Target, a type I restriction-modification DNA specificity domain-containing protein from Azospirillaceae: MTILTVSDIAKVFLGVNLGRLSKGTKAADVPLINIKDMVDGGLAKPASLQLVQPAEQEHYRLQKGDVLVSVRGTLLKTALVAEEHVGAYASVNIAIVRPGSSVRPETLLALFRSSRVQQLLLADTVESVMPGLHLKSLENIKFYRPPQEHQDQLASLFAAAEEQYRVGLALIEARRAAAMDVIDRTLEPAE

Starting design, a 63-residue minibinder: MSSDEYHDYKRKFRKIEESLKNLIKQLKKIIKKMEKDDSSNEEDLEAFKFLLEDTEEDLKSFK

Predicted complex (target, then binder):
């Protein structure tokens, strides 16, 4: 029976504070993820992201499998970093939970999305003198780490459920759009 | 131009069947593992079985 804290199996740190690093630097632009870009349980497309001057430290660059958690402003939004967002920055208002090799990123994402963890973290926020979430609160979350084979199965189930959700929403929107197109063409004045 | 939205709708419609089949596959795998694990929570197992049956009914309704 393996009960761990998040800090036992992941590194937890804040995103980049560009206010300290933006002056006088000439470099290639880097996409920045702000809290507003965390939408529908995922991340906005890279083309829609703000571009910023790069920070000098490589560890701020997002990696595939990083779990993002908003810790200021709109709290407790979560997203998993996929290949298309690798190398971007996250705002300092977003915590980066970077899993080690013993836990699947999907397990961490599901943990932070669970009602138990959400409620536990919100309770810490209410008791805080300063607004927002402390990284230590994220680090101290306890969980049961399943065996690797079980984690792989759960990750596959999670991906299938997320894909069904995404495809379902897309179908609903497309059906509505097709119906509205017919209605709009019917109401269009004749020449 | 209206044909583009109709074709997009039909393409997304076909993708539903594929996504439902994959979800069913993953649910079956998890349920099978839980049934072999003596420590599995019975209420959780029944919840996954209900979800599987519900998803299978959705697939059958898709024609």
């Amino acid at each position: 029976m393996t009960i761990l804290t998040v800090s036992d199996i992941a590194k937890v740190f804040l995103g980049v504070n560009l206010g300290r690093l933006s002056k006088g630097t000439k470099a290639a632009d880097v996409p920045l993820i702000n809290i507003k870009d965390m939408v529908d349980g995922g991340l906005a497309k890279p083309a829609s992201l703000q571009l910023v001057q790069p920070a000098e430290q490589e560890h701020y660059r997002l990696q595939k499998g990083d779990v993002l958690v908003s810790v200021r402003g709109t709290l407790l939004k979560t997203a998993l970093v996929a290949e298309e967002h690798v190398g971007a920055y996250a705002s300092v208002n977003i915590a980066i939970v970077r899993p080690g090799s013993s836990v699947r990123p999907e397990t961490l994402l599901a943990l932070f999305r669970s009602s138990r963890v959400q409620q536990l973290l919100l309770a810490d926020t209410v008791e805080s003198v300063m607004p927002g979430l402390h990284l230590k609160s994220l680090e101290n979350i306890k969980f049961y780490r399943p065996p690797q084979e079980h984690q792989d199965q759960l990750a596959s189930l999670f991906a299938a459920a997320e894909e069904q959700y995404r495809v379902g929403l897309a179908l609903i929107e497309a059906r509505r759009a097709a119906a509205m197109d017919v209605i709009d063409r019917t109401l269009e004045p004749a020449e | 131009m209206s044909s583009d939205e109709y074709h997009d709708y039909k393409r997304k419609f076909r993708k539903i069947e594929e996504s439902l089949k994959n979800l069913i596959k993953q649910l079956k795998k998890i349920i099978k593992k839980m049934e072999k694990d003596d420590s599995s929570n019975e209420e959780d197992l029944e919840a996954f079985k209900f979800l599987l049956e519900d998803t299978e009914e959705d697939l059958k309704s898709f024609k």

The site was a long helical stretch of the target, from E149 to R185. Hydrophobic residues such as L154, L157, V167 and L171 lay among small alanines and polar side chains such as Q153 and Q164. All structures and outcomes here were computed, by predicting each complex and assessing its interface, and none was measured. Each candidate was made by swaps in the binder and compared with the template, the best design up to that point.

## Candidate 1: K29E

K29E reversed a charge in the binder's first helix. The starting design could not be placed reliably on the target, so K29 had no known partners. The swap was predicted to be neutral. The placement remained uncertain, and the template was unchanged.

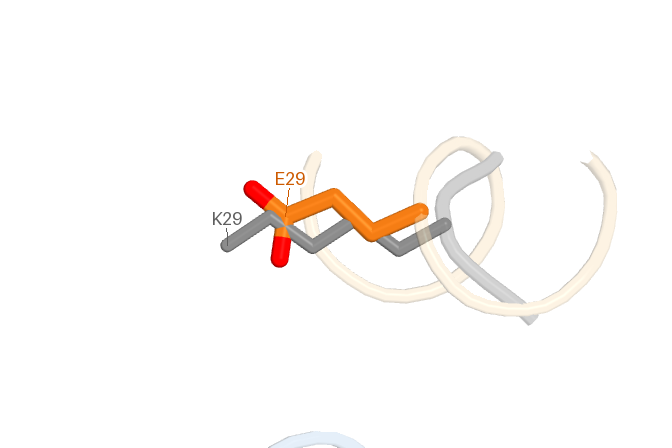
K29E, with no target residue near enough to draw; close-ups show the old side chain in gray, the new one in orange and target residues in blue. Only one of the repeated predictions is pictured each time, with dashes for its possible hydrogen bonds; the text counts only contacts that most of the models share.

## Candidate 2: S2D

S2D put an acid near the binder's N-terminus, replacing a serine with no assignable contacts. The calculation neither favored nor disfavored it. There was still no dependable binding mode, and the swap was dropped.

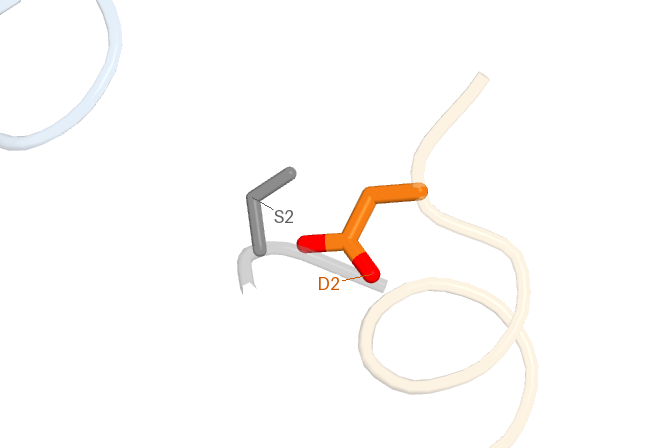
S2D, with the old binder laid onto the new pose and no target residue near enough to draw.

## Candidate 3: S2E + E5Q + D8V

S2E + E5Q + D8V changed the early part of the first helix, where contacts were likewise unknown. This candidate came out level with the template in the prediction. Rearranging the charges here did not settle the binder on the target, and none of the swaps was kept.

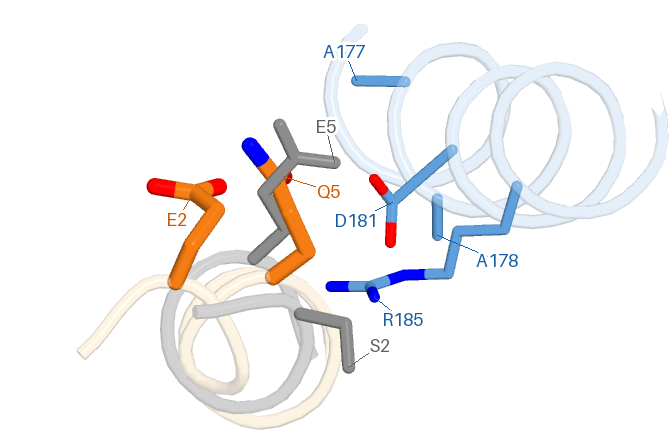
E5Q and S2E, with target A177, A178, D181 and R185.

## Candidate 4: K12Q

K12Q removed a positive charge from another first-helix position without established partners. It was predicted to be harmless but no help. The complex stayed poorly defined, and the starting design remained the template.

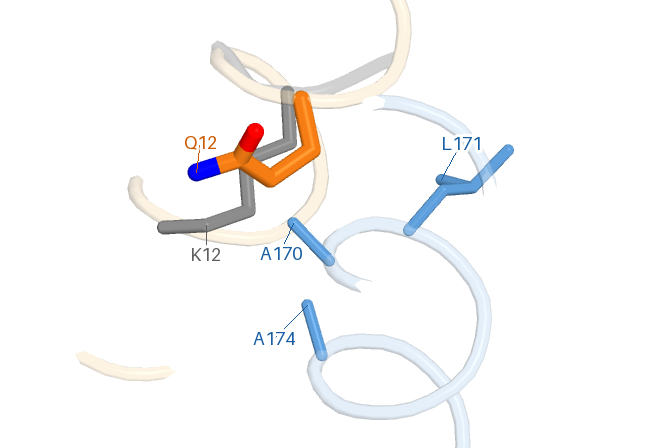
K12Q, with target A170, L171 and A174.

## Candidate 5: K33L

K33L replaced a lysine late in the first helix, also without known contacts, with a hydrophobic residue. The candidate was predicted to bind far more tightly and became the template. The binder now had a well-defined position along the target helix, with L33 against target E149 and H150. Leucine probably covered the nonpolar parts of those side chains without the cost of partly burying a charge, anchoring this end of the interface.

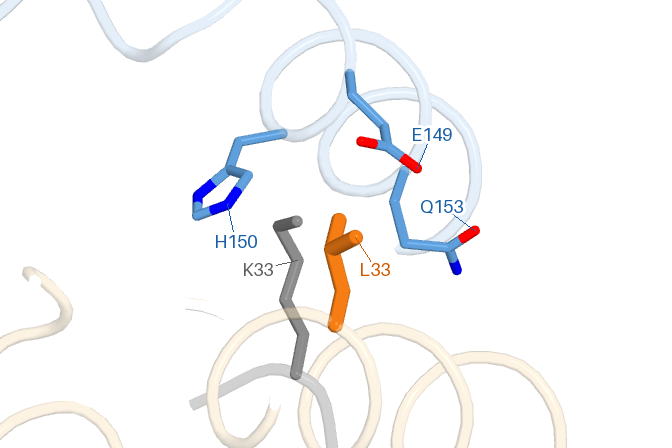
K33L, with target E149, H150 and Q153.

## Candidate 6: Q26L

Q26L replaced a glutamine that lay against target S156, L157 and A160 and hydrogen-bonded to Q153, including through a backbone atom. The calculation strongly disfavored it, and it was discarded. The binder no longer had a reliable placement. Leucine's side chain cannot form hydrogen bonds, so the glutamine's pairing with Q153 may have been holding the helices in register.

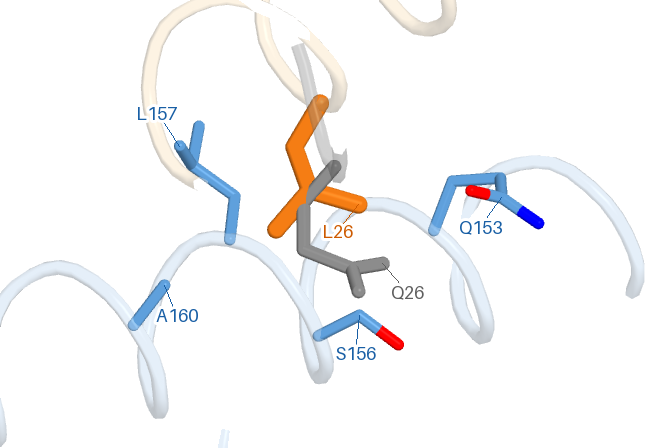
Q26L, with target Q153, S156, L157 and A160.

## Candidate 7: S19Q

S19Q lengthened a small mid-helix residue that rested on target Q164. It was predicted to be severely deleterious, so S19 stayed. No trustworthy complex remained to inspect, but the longer side chain may have lacked room between the helices.

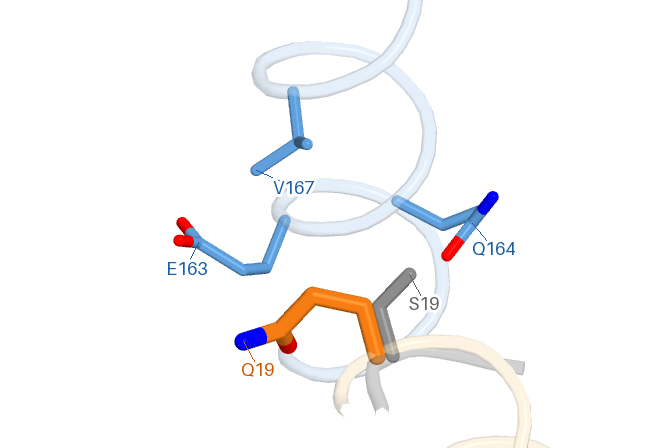
S19Q, with target E163, Q164 and V167.

## Candidate 8: I16A

I16A trimmed a branched side chain that packed against target V167, G168 and L171. It came out ahead in the prediction and joined K33L in the template. A16 touched only L171, and binder K15 lost its contact with V167. However, binder E5, Y9 and F62 now reached target D181, A174 and L171, respectively. Isoleucine may have propped the helices apart, whereas alanine, which also suits a helix well, let the surrounding residues settle in.

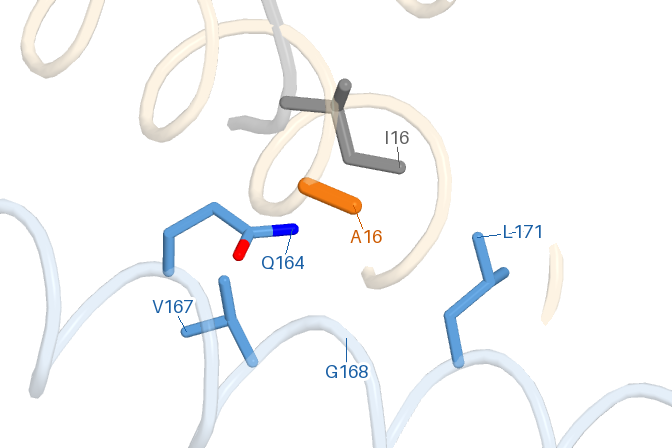
I16A, with target Q164, V167, G168 and L171.

## Candidate 9: I30M

I30M put a longer, flexible side chain in place of an isoleucine lying on target Q153 and L154. The swap was predicted to be neutral and was not adopted here. M30 kept those partners and also reached L157. Either hydrophobic residue apparently served this patch adequately.

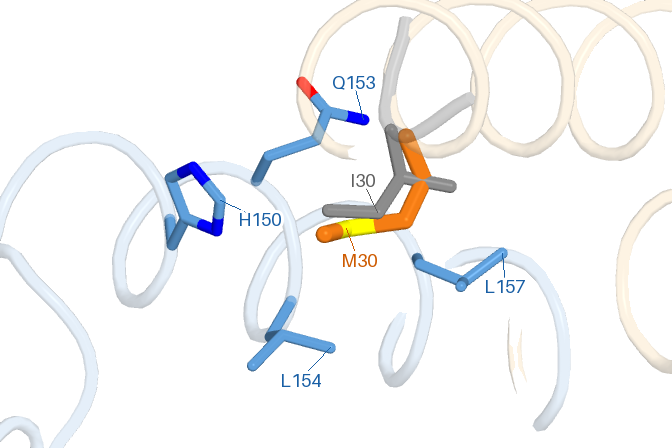
I30M, with target H150, Q153, L154 and L157.

## Candidate 10: D8N

D8N neutralized an aspartate that only grazed target A174. The candidate finished even with the template in the prediction and was set aside. N8 made the same glancing contact, suggesting that the position was too peripheral for its charge to matter.

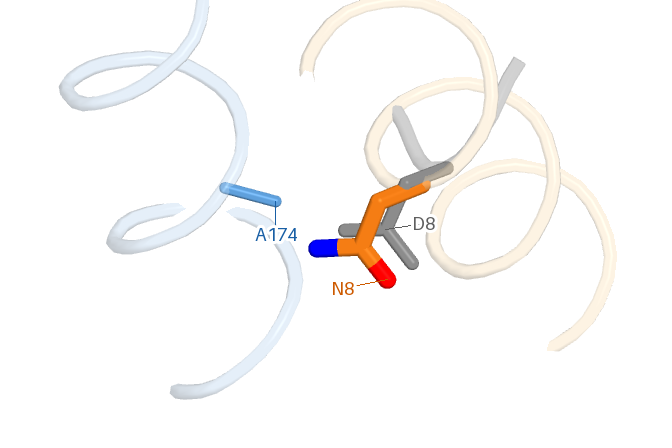
D8N, with target A174.

## Candidate 11: S19A + I30M + F62I

In S19A + I30M + F62I, the old serine touched target Q164, the isoleucine Q153 and L154, and the phenylalanine, in the binder's C-terminal tail, L171. Predicted binding was about the same, and the template stood. A19 added E163 and M30 again added L157, while I62 hardly reached L171. Gains and losses may have cancelled. Tolerance of alanine at 19, unlike glutamine, was consistent with a tight space there.

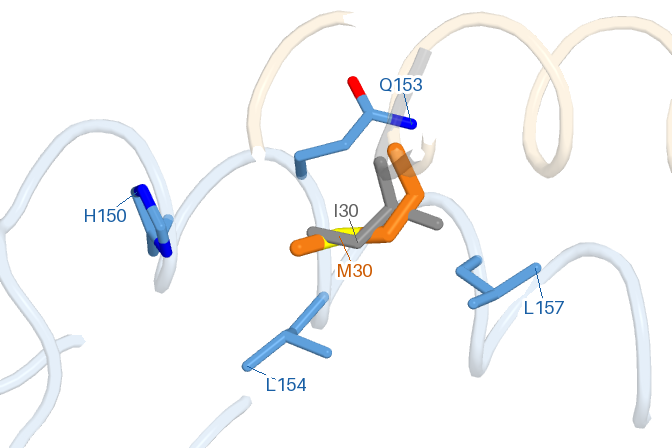
I30M, with target H150, Q153, L154 and L157.

## Candidate 12: K29E + I30M + F48P

K29E + I30M + F48P altered a lysine against target Q153, the isoleucine on Q153 and L154, and a second-helix phenylalanine on L157. The combination was predicted to be beneficial, and all three swaps entered the template. E29 stayed on Q153, M30 extended to L157, and P48 had no consistent target contact.

Methionine may have taken over the surface that phenylalanine vacated, but no single swap could be credited. I30M alone had been neutral, K29E had been tried only in the unsettled starting design, and F48P was never isolated. The contacts did not explain why a proline, which usually disrupts helices, was accommodated.

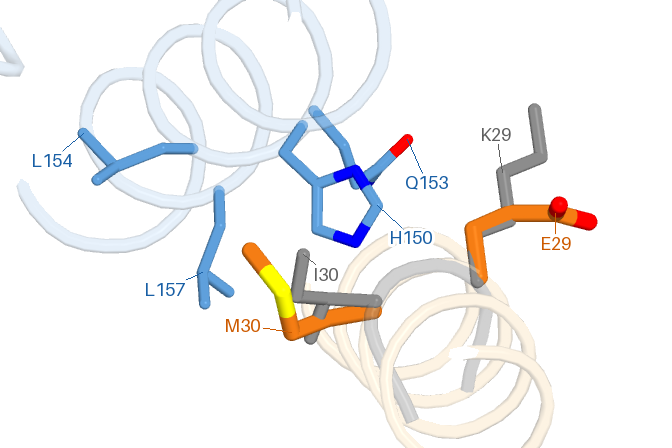
I30M and K29E, with target H150, Q153, L154 and L157.

## Candidate 13: S2E + F13M + S39G

S2E + F13M + S39G replaced a serine hydrogen-bonded to target R185, a phenylalanine on L171 and a loop serine with no lasting target contact. The set was predicted to be harmless, without benefit, and was not retained. M13 still covered L171, while neither E2 nor G39 engaged the target steadily. New hydrogen bonds from binder S3 to target D181 and binder Y9 to target R175 may have offset the one lost.

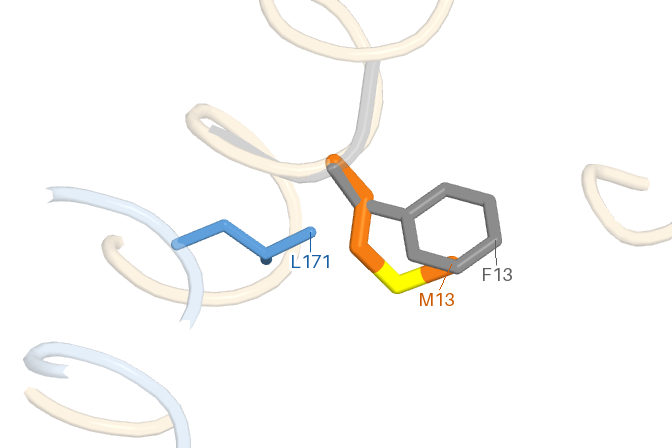
F13M, with target L171.

## Candidate 14: A16G

A16G removed the methyl group that touched target L171. The calculation showed no real preference, and alanine was kept. G16 only brushed V167; binder S19 gained contact with V167, while binder F13 lost L171. Like the earlier trimming, this suggested that smallness mattered more at 16 than any particular contact.

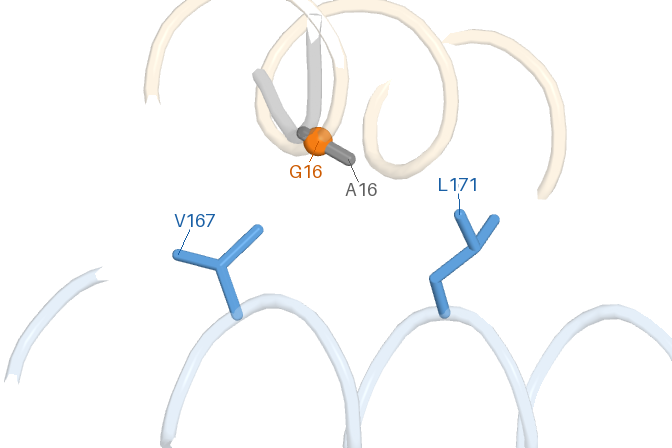
A16G, with target V167 and L171.

## Candidate 15: L33T

L33T substituted a shorter, polar residue for the leucine, which in this template lay on target E149 and Q153. The candidate came out behind in the prediction, and leucine stayed. T33 touched H150 and Q153 and hydrogen-bonded to the latter, but binder Q26 lost its hydrogen bonds to Q153, and binder E29 lost its packing there. The new bond seemed a poor trade for that arrangement and leucine's hydrophobic cover.

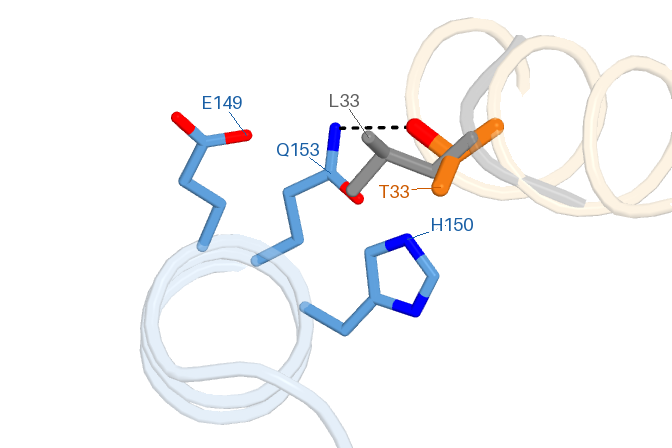
L33T, with target E149, H150 and Q153.

## Candidate 16: S2T + L33N + F62H

S2T + L33N + F62H replaced the serine bonded to target R185, the leucine on E149 and Q153, and the phenylalanine on L171. The candidate was predicted to bind more weakly and was rejected. T2 only skimmed D181 and R185, and H62 scarcely met L171, which binder A16 no longer touched. N33 packed against and hydrogen-bonded to Q153, while binder Q26 again lost its bonds to it. The echo of L33T pointed to position 33, although the other swaps could have contributed.

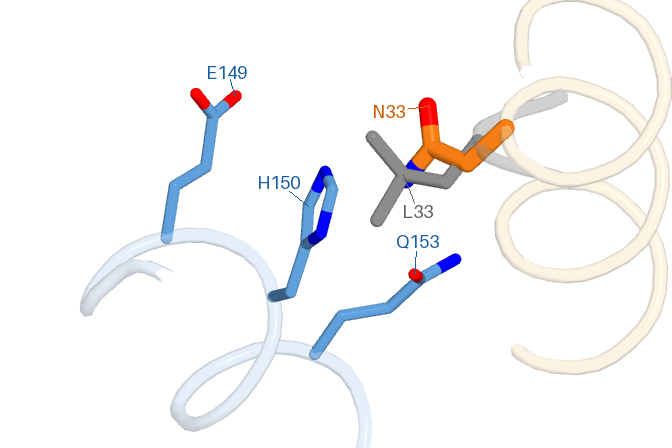
L33N, with target E149, H150 and Q153.

## What the predictions favored

The best design was candidate 12, carrying I16A + K29E + I30M + K33L + F48P. It had a confidently modelled interface and was predicted to bind far more tightly than the start.

Final sequence: MSSDEYHDYKRKFRKAEESLKNLIKQLKEMIKLMEKDDSSNEEDLEAPKFLLEDTEEDLKSFK

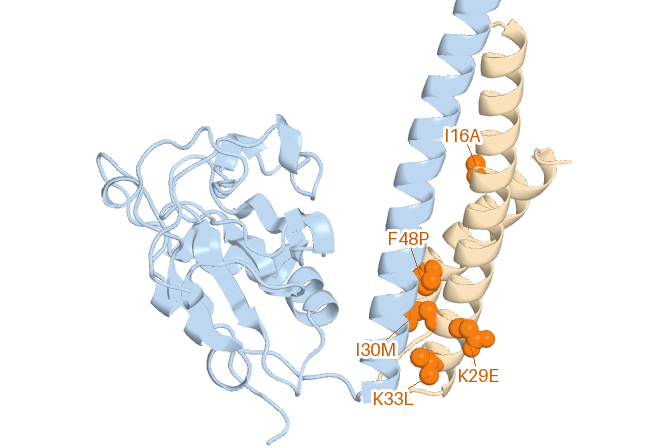
The whole final complex, with the target in pale blue, the binder in pale orange and side chains that differ from the start as orange spheres.

The predictions favored one long binder helix lying along the target helix. At one end, they called for a hydrophobic leucine at binder position 33, against target E149 and Q153, and a glutamine at 26 to hydrogen-bond with Q153. Binder L23, L27 and isoleucine or methionine at 30 covered the target surface from L154 to A161, although L23 and L27 were never varied.

In the middle, small binder residues were preferred: serine or possibly alanine at 19, facing target Q164, and alanine or glycine at 16, near V167 and L171. Farther along, binder Y9, K12, F13 and F62 gathered around target L171. The hydrogen bond from binder S2 to target R185 appeared replaceable, and the charge at binder position 8 mattered little.

The calculations argued against bulk at binder positions 16 and 19, leucine at 26, and charged or polar residues at 33, even ones that formed their own hydrogen bond to target Q153.